The ligand-binding SRPBCC domain-containing protein from bacteria presents a chemically mixed site. Arginines are scattered among aromatic, aliphatic and proline residues across its helices, strands and loops, so a binder meets positive charge and nonpolar surface side by side.

The target sequence is: MQPIVVTSKLNVRAETLWGEQSIATVNYELGPWLRMTAPPAWRHLKLRDFGGAGPYFKSWILLLGLFPVDRHAFGTLTLGGERRFVEASSSWVNRAWRHERAVRAVDGGCEVVDTVCMLPRLPLVGALLRPLYLFVFRHRHARLKRRHGALDD

The starting design, an 84-residue minibinder with three helices, is: QLASGLSEEDGAKLFERLFEEALDRLKNDDFDDDDEYDELVDAMMKFFFGVDPENDSEDFENDPGYANYEEDQAELEAEIEEDQ

Predicted structure:
């Protein structure tokens, strides 16, 4: 299958961006369109500190912060290499979800690459979901650029 | 905790508070971490769906949507490799 890939260069050190990754930073990136809930014990924990093999918790995905549109079950979070994670999850919408984020140092800041693959529970819905997820991840990167500044080229 | 205080008026007030807060955050572009907003969302989910967010880290064993997790992830990985 063809992955969804979104890449941006940011005016922030790779270590700083990586170290702040949490459900809270995910929710900043998703605003205003979506919000993911988390149990209190997980809300302020950094993603790199989740620990264990999973599963971790289930999240409601809320359209406009109000209307539940999916229930996302965080299955595993595998840390690989330096400043990289692979999330493998399932939800009401997708029976399999794979999201990789890699943050690497570049001159003047960092480069963030998000790579997403999924198997929808309903195959016909998948064609509609792909452009929506592409929008979501492009939006997440626009929010990152707003917060940290974009690097030229 | 299932039997407490669930009236139509309580639900309407809760939704109104959440809706007003969500609009305010949109107007001010304020999507940073906010424990008060999270508490309103928790209350809304409890009232309308009977879901306690403190229990969201439990019950994977009895979740039919998660029952095939291992097989489904293996299938996704195989489809990714097929295109390489």
């Amino acid at each position: 299958m063809q992955p969804i890939v979104v890449t941006s260069k940011l005016n922030v050190r790779a270590e700083t961006l990586w170290g702040e990754q949490s459900i809270a930073t995910v929710n900043y990136e998703l605003g205003p369109w979506l919000r993911m809930t988390a149990p209190p014990a997980w809300r302020h924990l950094k993603l790199r500190d989740f620990g264990g093999a999973g599963p971790y918790f289930k999240s409601w995905i809320l359209l406009l912060g109000l209307f539940p549109v999916d229930r996302h079950a965080f299955g595993t979070l595998t840390l690989g290499g330096e400043r990289r994670f692979v999330e493998a999850s399932s939800s009401w919408v997708n029976r399999a979800w794979r999201h990789e984020r890699a943050v690497r140092a570049v001159d003047g800041g960092c480069e963030v690459v998000d790579t997403v693959c999924m198997l929808p529970r309903l195959p016909l819905v998948g064609a509609l979901l792909r452009p929506l997820y592409l929008f979501v991840f492009r939006h997440r990167h626009a929010r990152l650029k707003r917060r940290h500044g974009a690097l030229d080229d | 905790q299932l039997a407490s205080g669930l009236s139509e008026e309580d639900g309407a007030k809760l939704f109104e508070r959440l809706f007003e807060e969500a609009l305010d955050r949109l107007k001010n572009d304020d999507f940073d971490d906010d424990d008060e907003y999270d508490e309103l969302v928790d209350a809304m989910m409890k009232f309308f769906f009977g879901v306690d967010p403190e229990n969201d880290s439990e019950d994977f064993e009895n979740d039919p949507g998660y029952a095939n997790y291992e097989e489904d992830q293996a299938e996704l990985e195989a489809e990714i490799e097929e295109d390489q």

All structures and outcomes are computational predictions, not experimental measurements. Each round is compared with the baseline, the best design up to that point. Residues belong to the binder unless identified as the target's.

In round 1, F31M+Y66H+L76K is strongly disfavored by the calculation. In the baseline, F31 lies against target Y28, G31 and P32, Y66 against target A73 and G75, and L76, in helix 3, on a largely nonpolar target patch including A96, W97 and L119. The variant cannot be placed reliably. A charge on that patch is plausibly costly, but the mutations are not tested separately.

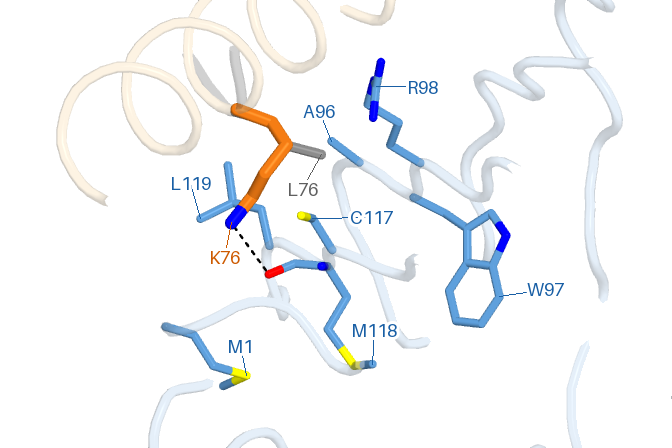
L76K is shown with the old side chain in gray, the new one in orange, and target residues including A96, W97 and L119 in blue. These views use one predicted model apiece and draw its polar contacts as dashes; the description keeps to bonds found in a majority of the models.

In round 2, D83E is computed to be neutral and is not kept. Near the end of helix 3, the longer acid still touches target M1 but loses the hydrogen bond to its backbone.

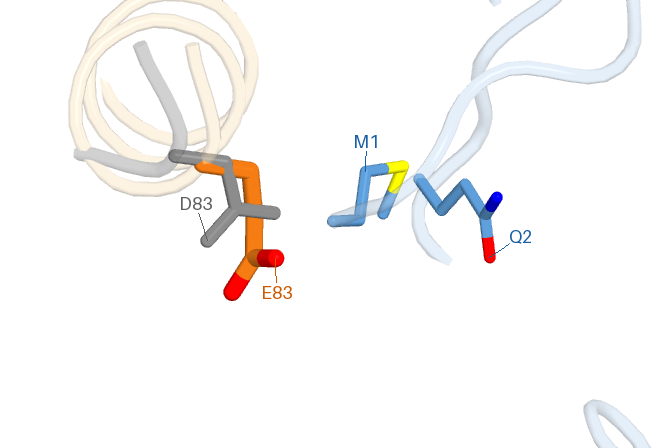
D83E is shown beside target M1 and Q2.

Round 3 tests D38Q, which leaves the prediction essentially unchanged, so the baseline stands. This helix 2 position trades a salt bridge with target R35 for a hydrogen bond to target R43. D33 now pairs with target R35, which may compensate.

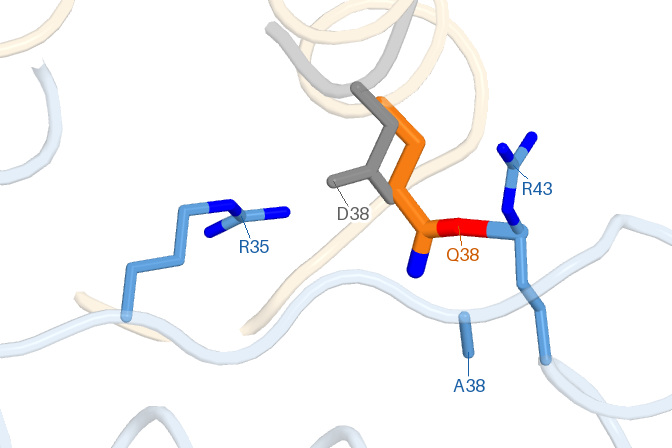
D38Q is shown with target R35, A38 and R43.

E54W+D72A+E75W, in round 4, is expected to hurt greatly. Loop residue E54 originally rests on target P40, while D72 and E75 both form salt bridges with target R95. Removing both acids is a plausible cause, although no dependable model of the new complex emerges.

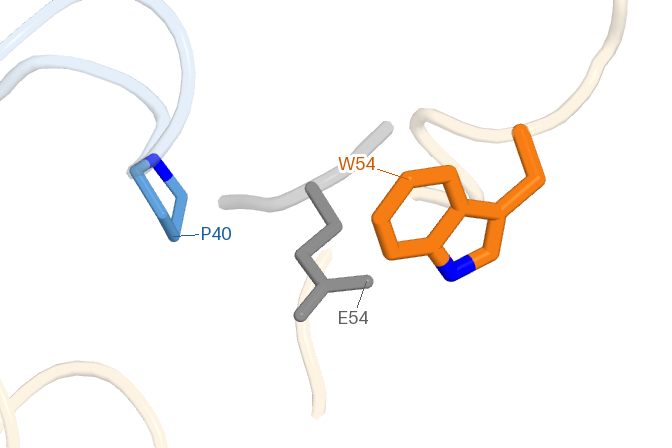
E54W is overlaid on the earlier design's pose, near target P40.

In round 5, A12E+A22Y+D83E is favored by the calculation and becomes the baseline. In helix 1, A22 only grazes target L64, whereas tyrosine packs against target P32 and L64 and hydrogen-bonds to the proline's backbone. E12 makes no lasting contact, and D83E is neutral alone, so Y22 is the likeliest contributor, though it is not isolated.

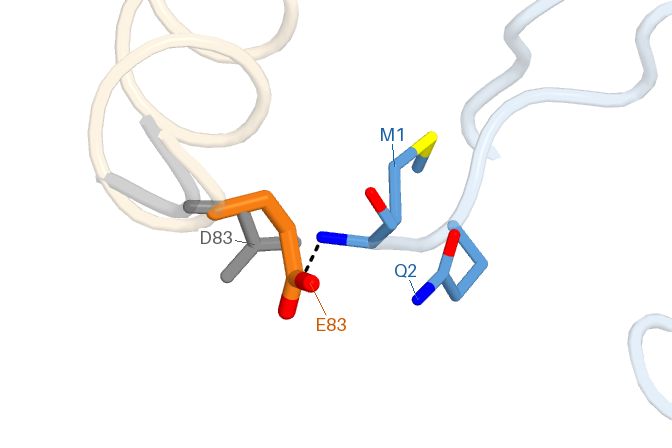
D83E is drawn with target M1 and Q2.

Round 6 introduces Q73E+L76F, which makes binding much less likely, by the model. Position 73 gives up its packing and its hydrogen bond to the backbone of target S89 for a salt bridge with target R98, and Y69 loses its bond to target T76. F76 retains most of leucine's contacts, so suspicion falls on glutamate, which lacks glutamine's hydrogen-bond donor.

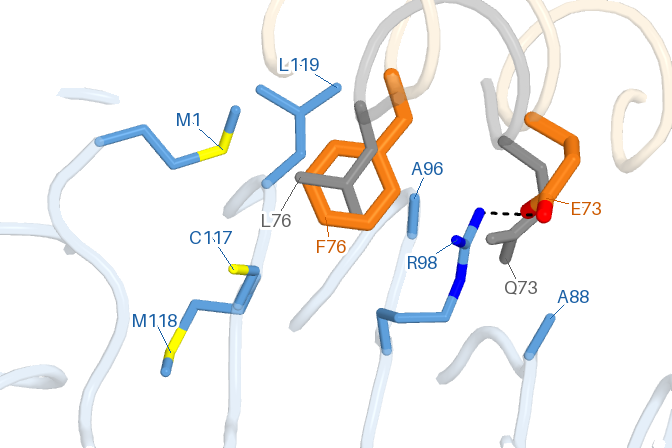
Q73E and L76F are shown among target residues including A88, A96, R98 and L119.

D42R, in round 7, makes no appreciable computed difference and is set aside. Reversing the charge removes a salt bridge with target R43, but D35 takes over that pairing, suggesting that the acids of helix 2 can substitute for one another.

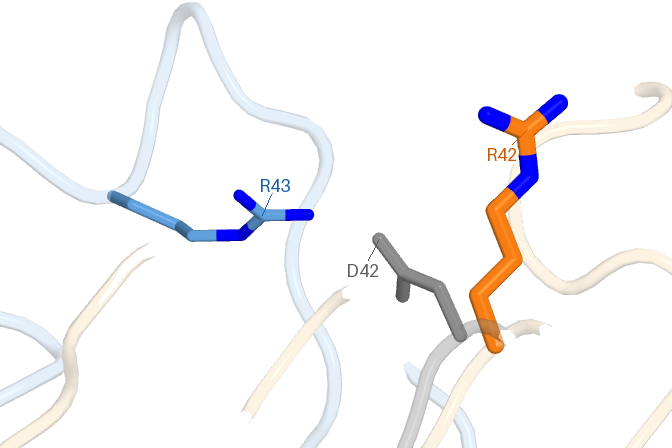
D42R is shown beside target R43.

In round 8, Y37F+F60W+D72Q is computed to be unfavorable. F37 still lies against target R35. Loop residue 60 leaves target Y56 and F57 for target F74 and G75, and Q72 replaces a salt bridge to target R95 with a hydrogen bond. Either the shifted ring or the lost charge could be responsible.

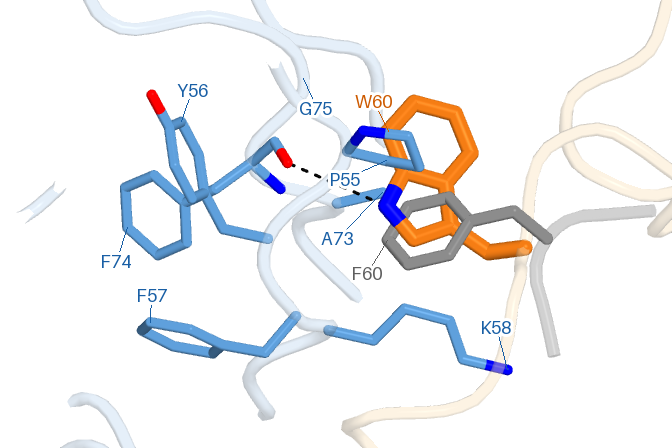
F60W is shown with target P55 to K58 and A73 to G75.

In round 9, Y22F+F31K+L76P is disfavored by the calculation. F22 lacks the hydroxyl that bonds to target P32, K31 abandons target G31 and P32, and P76 has no stable contact with the target. The binder also shifts position. Proline may distort helix 3, but any of these losses could matter.

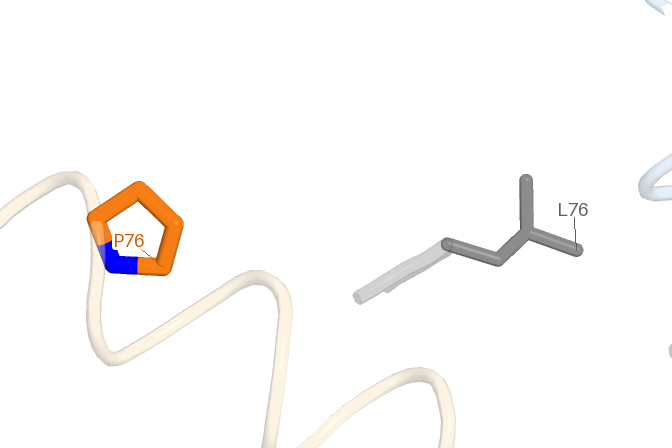
L76P is shown with the old binder overlaid on the new pose and no target residue close enough to draw.

Round 10 combines D29M+F60W+I80E, which the calculation strongly disfavors. Methionine cannot reproduce the salt bridges from loop residue D29 to target R143 and R146, and W60 again loses target Y56 and F57. A new salt bridge between E80 and target R98 apparently does not offset these changes.

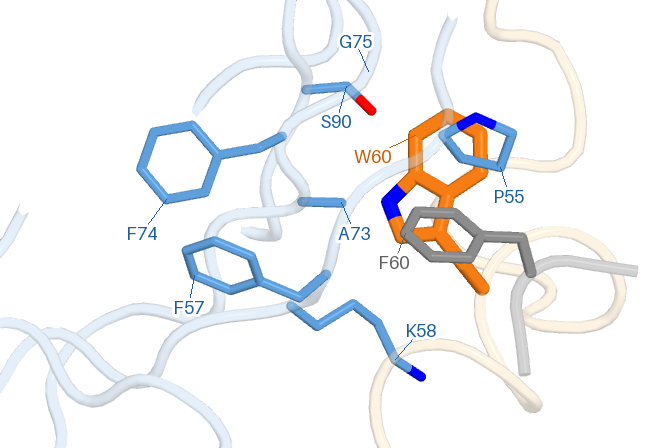
F60W is drawn among target residues including P55, F57, K58 and A73.

In round 11, M44N is expected to help and is carried forward. M44, in helix 2, contacts target L66, while asparagine has no persistent partner. Elsewhere, P53 gains packing against target T37 and W60. The effect may be indirect, as the local contacts do not explain it.

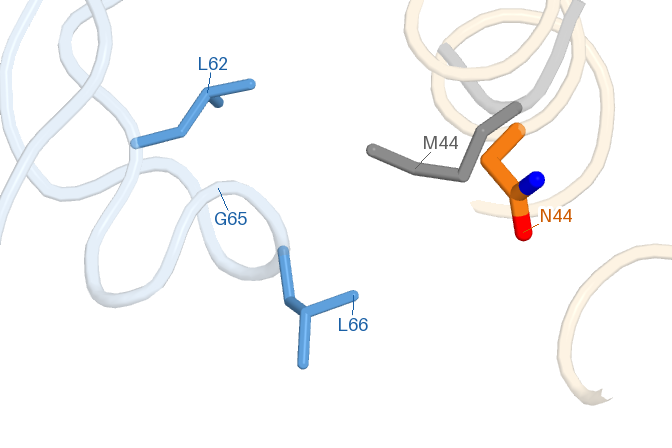
M44N is shown near target L62, G65 and L66.

F49Y+S57A+L76F, in round 12, is computed to be favorable and joins the baseline. Y49 stays on target P68, A57 only brushes the surface, and F76 covers most of leucine's patch. D56 and E58 gain backbone hydrogen bonds to target K58. A better-seated loop or the larger side chain at 76 could account for the gain.

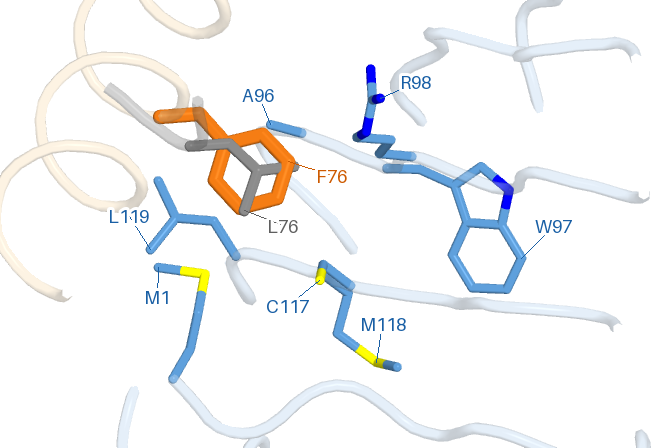
L76F is shown against target M1, A96 to R98 and C117 to L119.

In round 13, Y22L+A57Q+G65L is far less likely to bind, by the model. L22 keeps target L64 but loses both interactions with target P32. Q57 and L65 add packing, yet position 65 loses backbone hydrogen bonds to target S91 and R121. The lost interactions may outweigh the added surface.

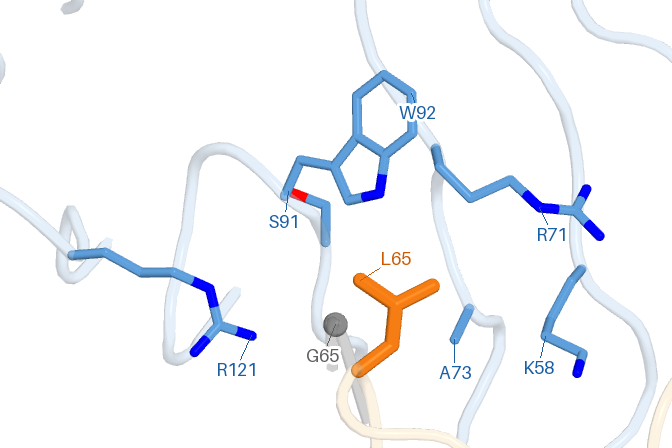
G65L is shown with target residues including R71, S91, W92 and R121.

Round 14 tests V41I+A67K, which the calculation favors, and both mutations are retained. I41, in helix 2, skims target R35, T37, L62 and G65 just as valine does, and position 67 has no steady partner before or after. Y69 gains a hydrogen bond to target T76, but the mutated residues' own contacts offer no explanation.

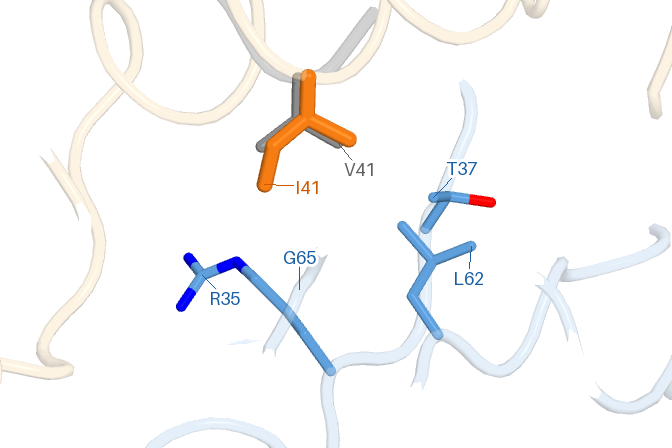
V41I is shown near target R35, T37, L62 and G65.

In round 15, L18E+Y22A+A57L is computed to be highly unfavorable. E18 places a carboxylate against nonpolar target L66, and A22 gives up tyrosine's hold on target P32. These helix 1 changes may outweigh the new packing of L57 against target P39, K58 and W60.

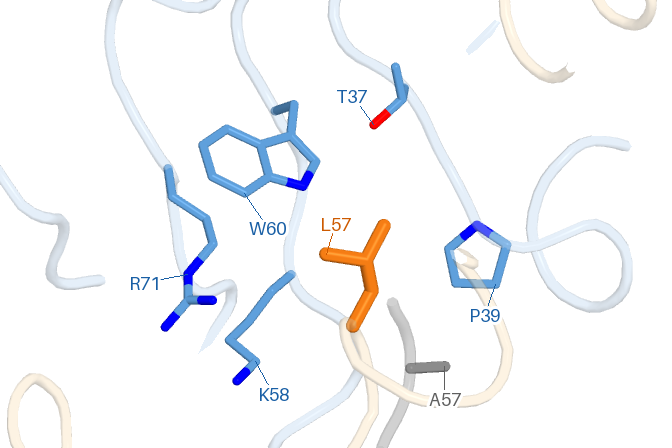
A57L is shown near target P39, K58 and W60, with the old binder overlaid on the new pose.

S7T+Y22R+Y69F, in round 16, is expected to hurt. Position 7 stays out of contact. R22 still bonds to the backbone of target P32, but loses the ring's packing and brings positive charge near target R35. F69 keeps its packing without the hydrogen bonds to target T76 and A88. Charge repulsion and the missing hydroxyl are both plausible costs.

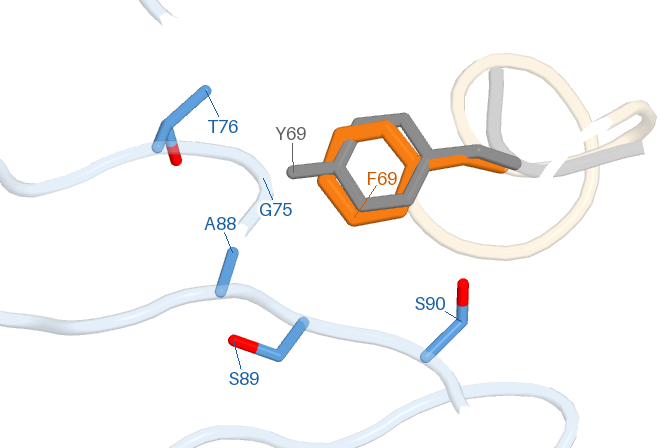
Y69F is shown with target G75, T76 and A88 to S90.

In round 17, F31H+E77L+E79A is heavily disfavored by the calculation. H31 leaves target G31 and P32, A79 scarcely reaches target M1, and L77 only grazes target R98. Y22 also loses its hydrogen bond. Disruption around target P32 is one possible cause.

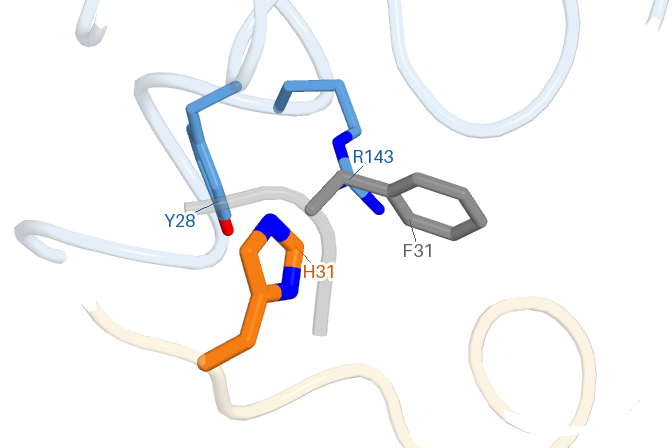
F31H is shown near target Y28 and R143, with the old binder overlaid on the new pose.

The best design overall is the baseline from round 14, which carries A12E+A22Y+V41I+M44N+F49Y+S57A+A67K+L76F+D83E. The calculation strongly favors it over the start and models its interface with confidence.

Its sequence is: QLASGLSEEDGEKLFERLFEEYLDRLKNDDFDDDDEYDELIDANMKFFYGVDPENDAEDFENDPGYKNYEEDQAEFEAEIEEEQ

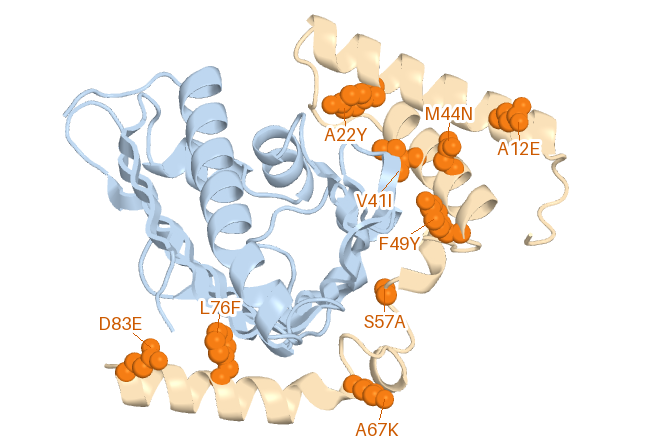
The final complex is shown with the target in pale blue, the binder in pale orange, and side chains that differ from the start as orange spheres.

The predictions favor a binder that sets aromatic side chains on this target's nonpolar patches and acids beside its arginines. Tyrosine at 22 and phenylalanine at 31 cover the area around target P32, and phenylalanine at 60 lies along target P55 to K58. Tyrosine at 69 combines packing with hydrogen bonds to target T76 and A88, while phenylalanine or leucine at 76 covers the patch around target A96 and L119. Glycine at 65 and glutamine at 73 bond to the backbone of a target strand. Acids at 29, 72 and 75 pair with target R143, R146 and R95, whereas those at 38 and 42 are individually replaceable. At 44, asparagine is preferred to methionine despite making no steady contact.

The predictions argue against charge or proline at 76, acids at 18 or 73, tryptophan at 60, bulk at 65, removal of the acids at 29, 72 and 75, and replacement of Y22, F31 or Y69. Because these cautions all come from combined mutations, each remains an inference about its individual position.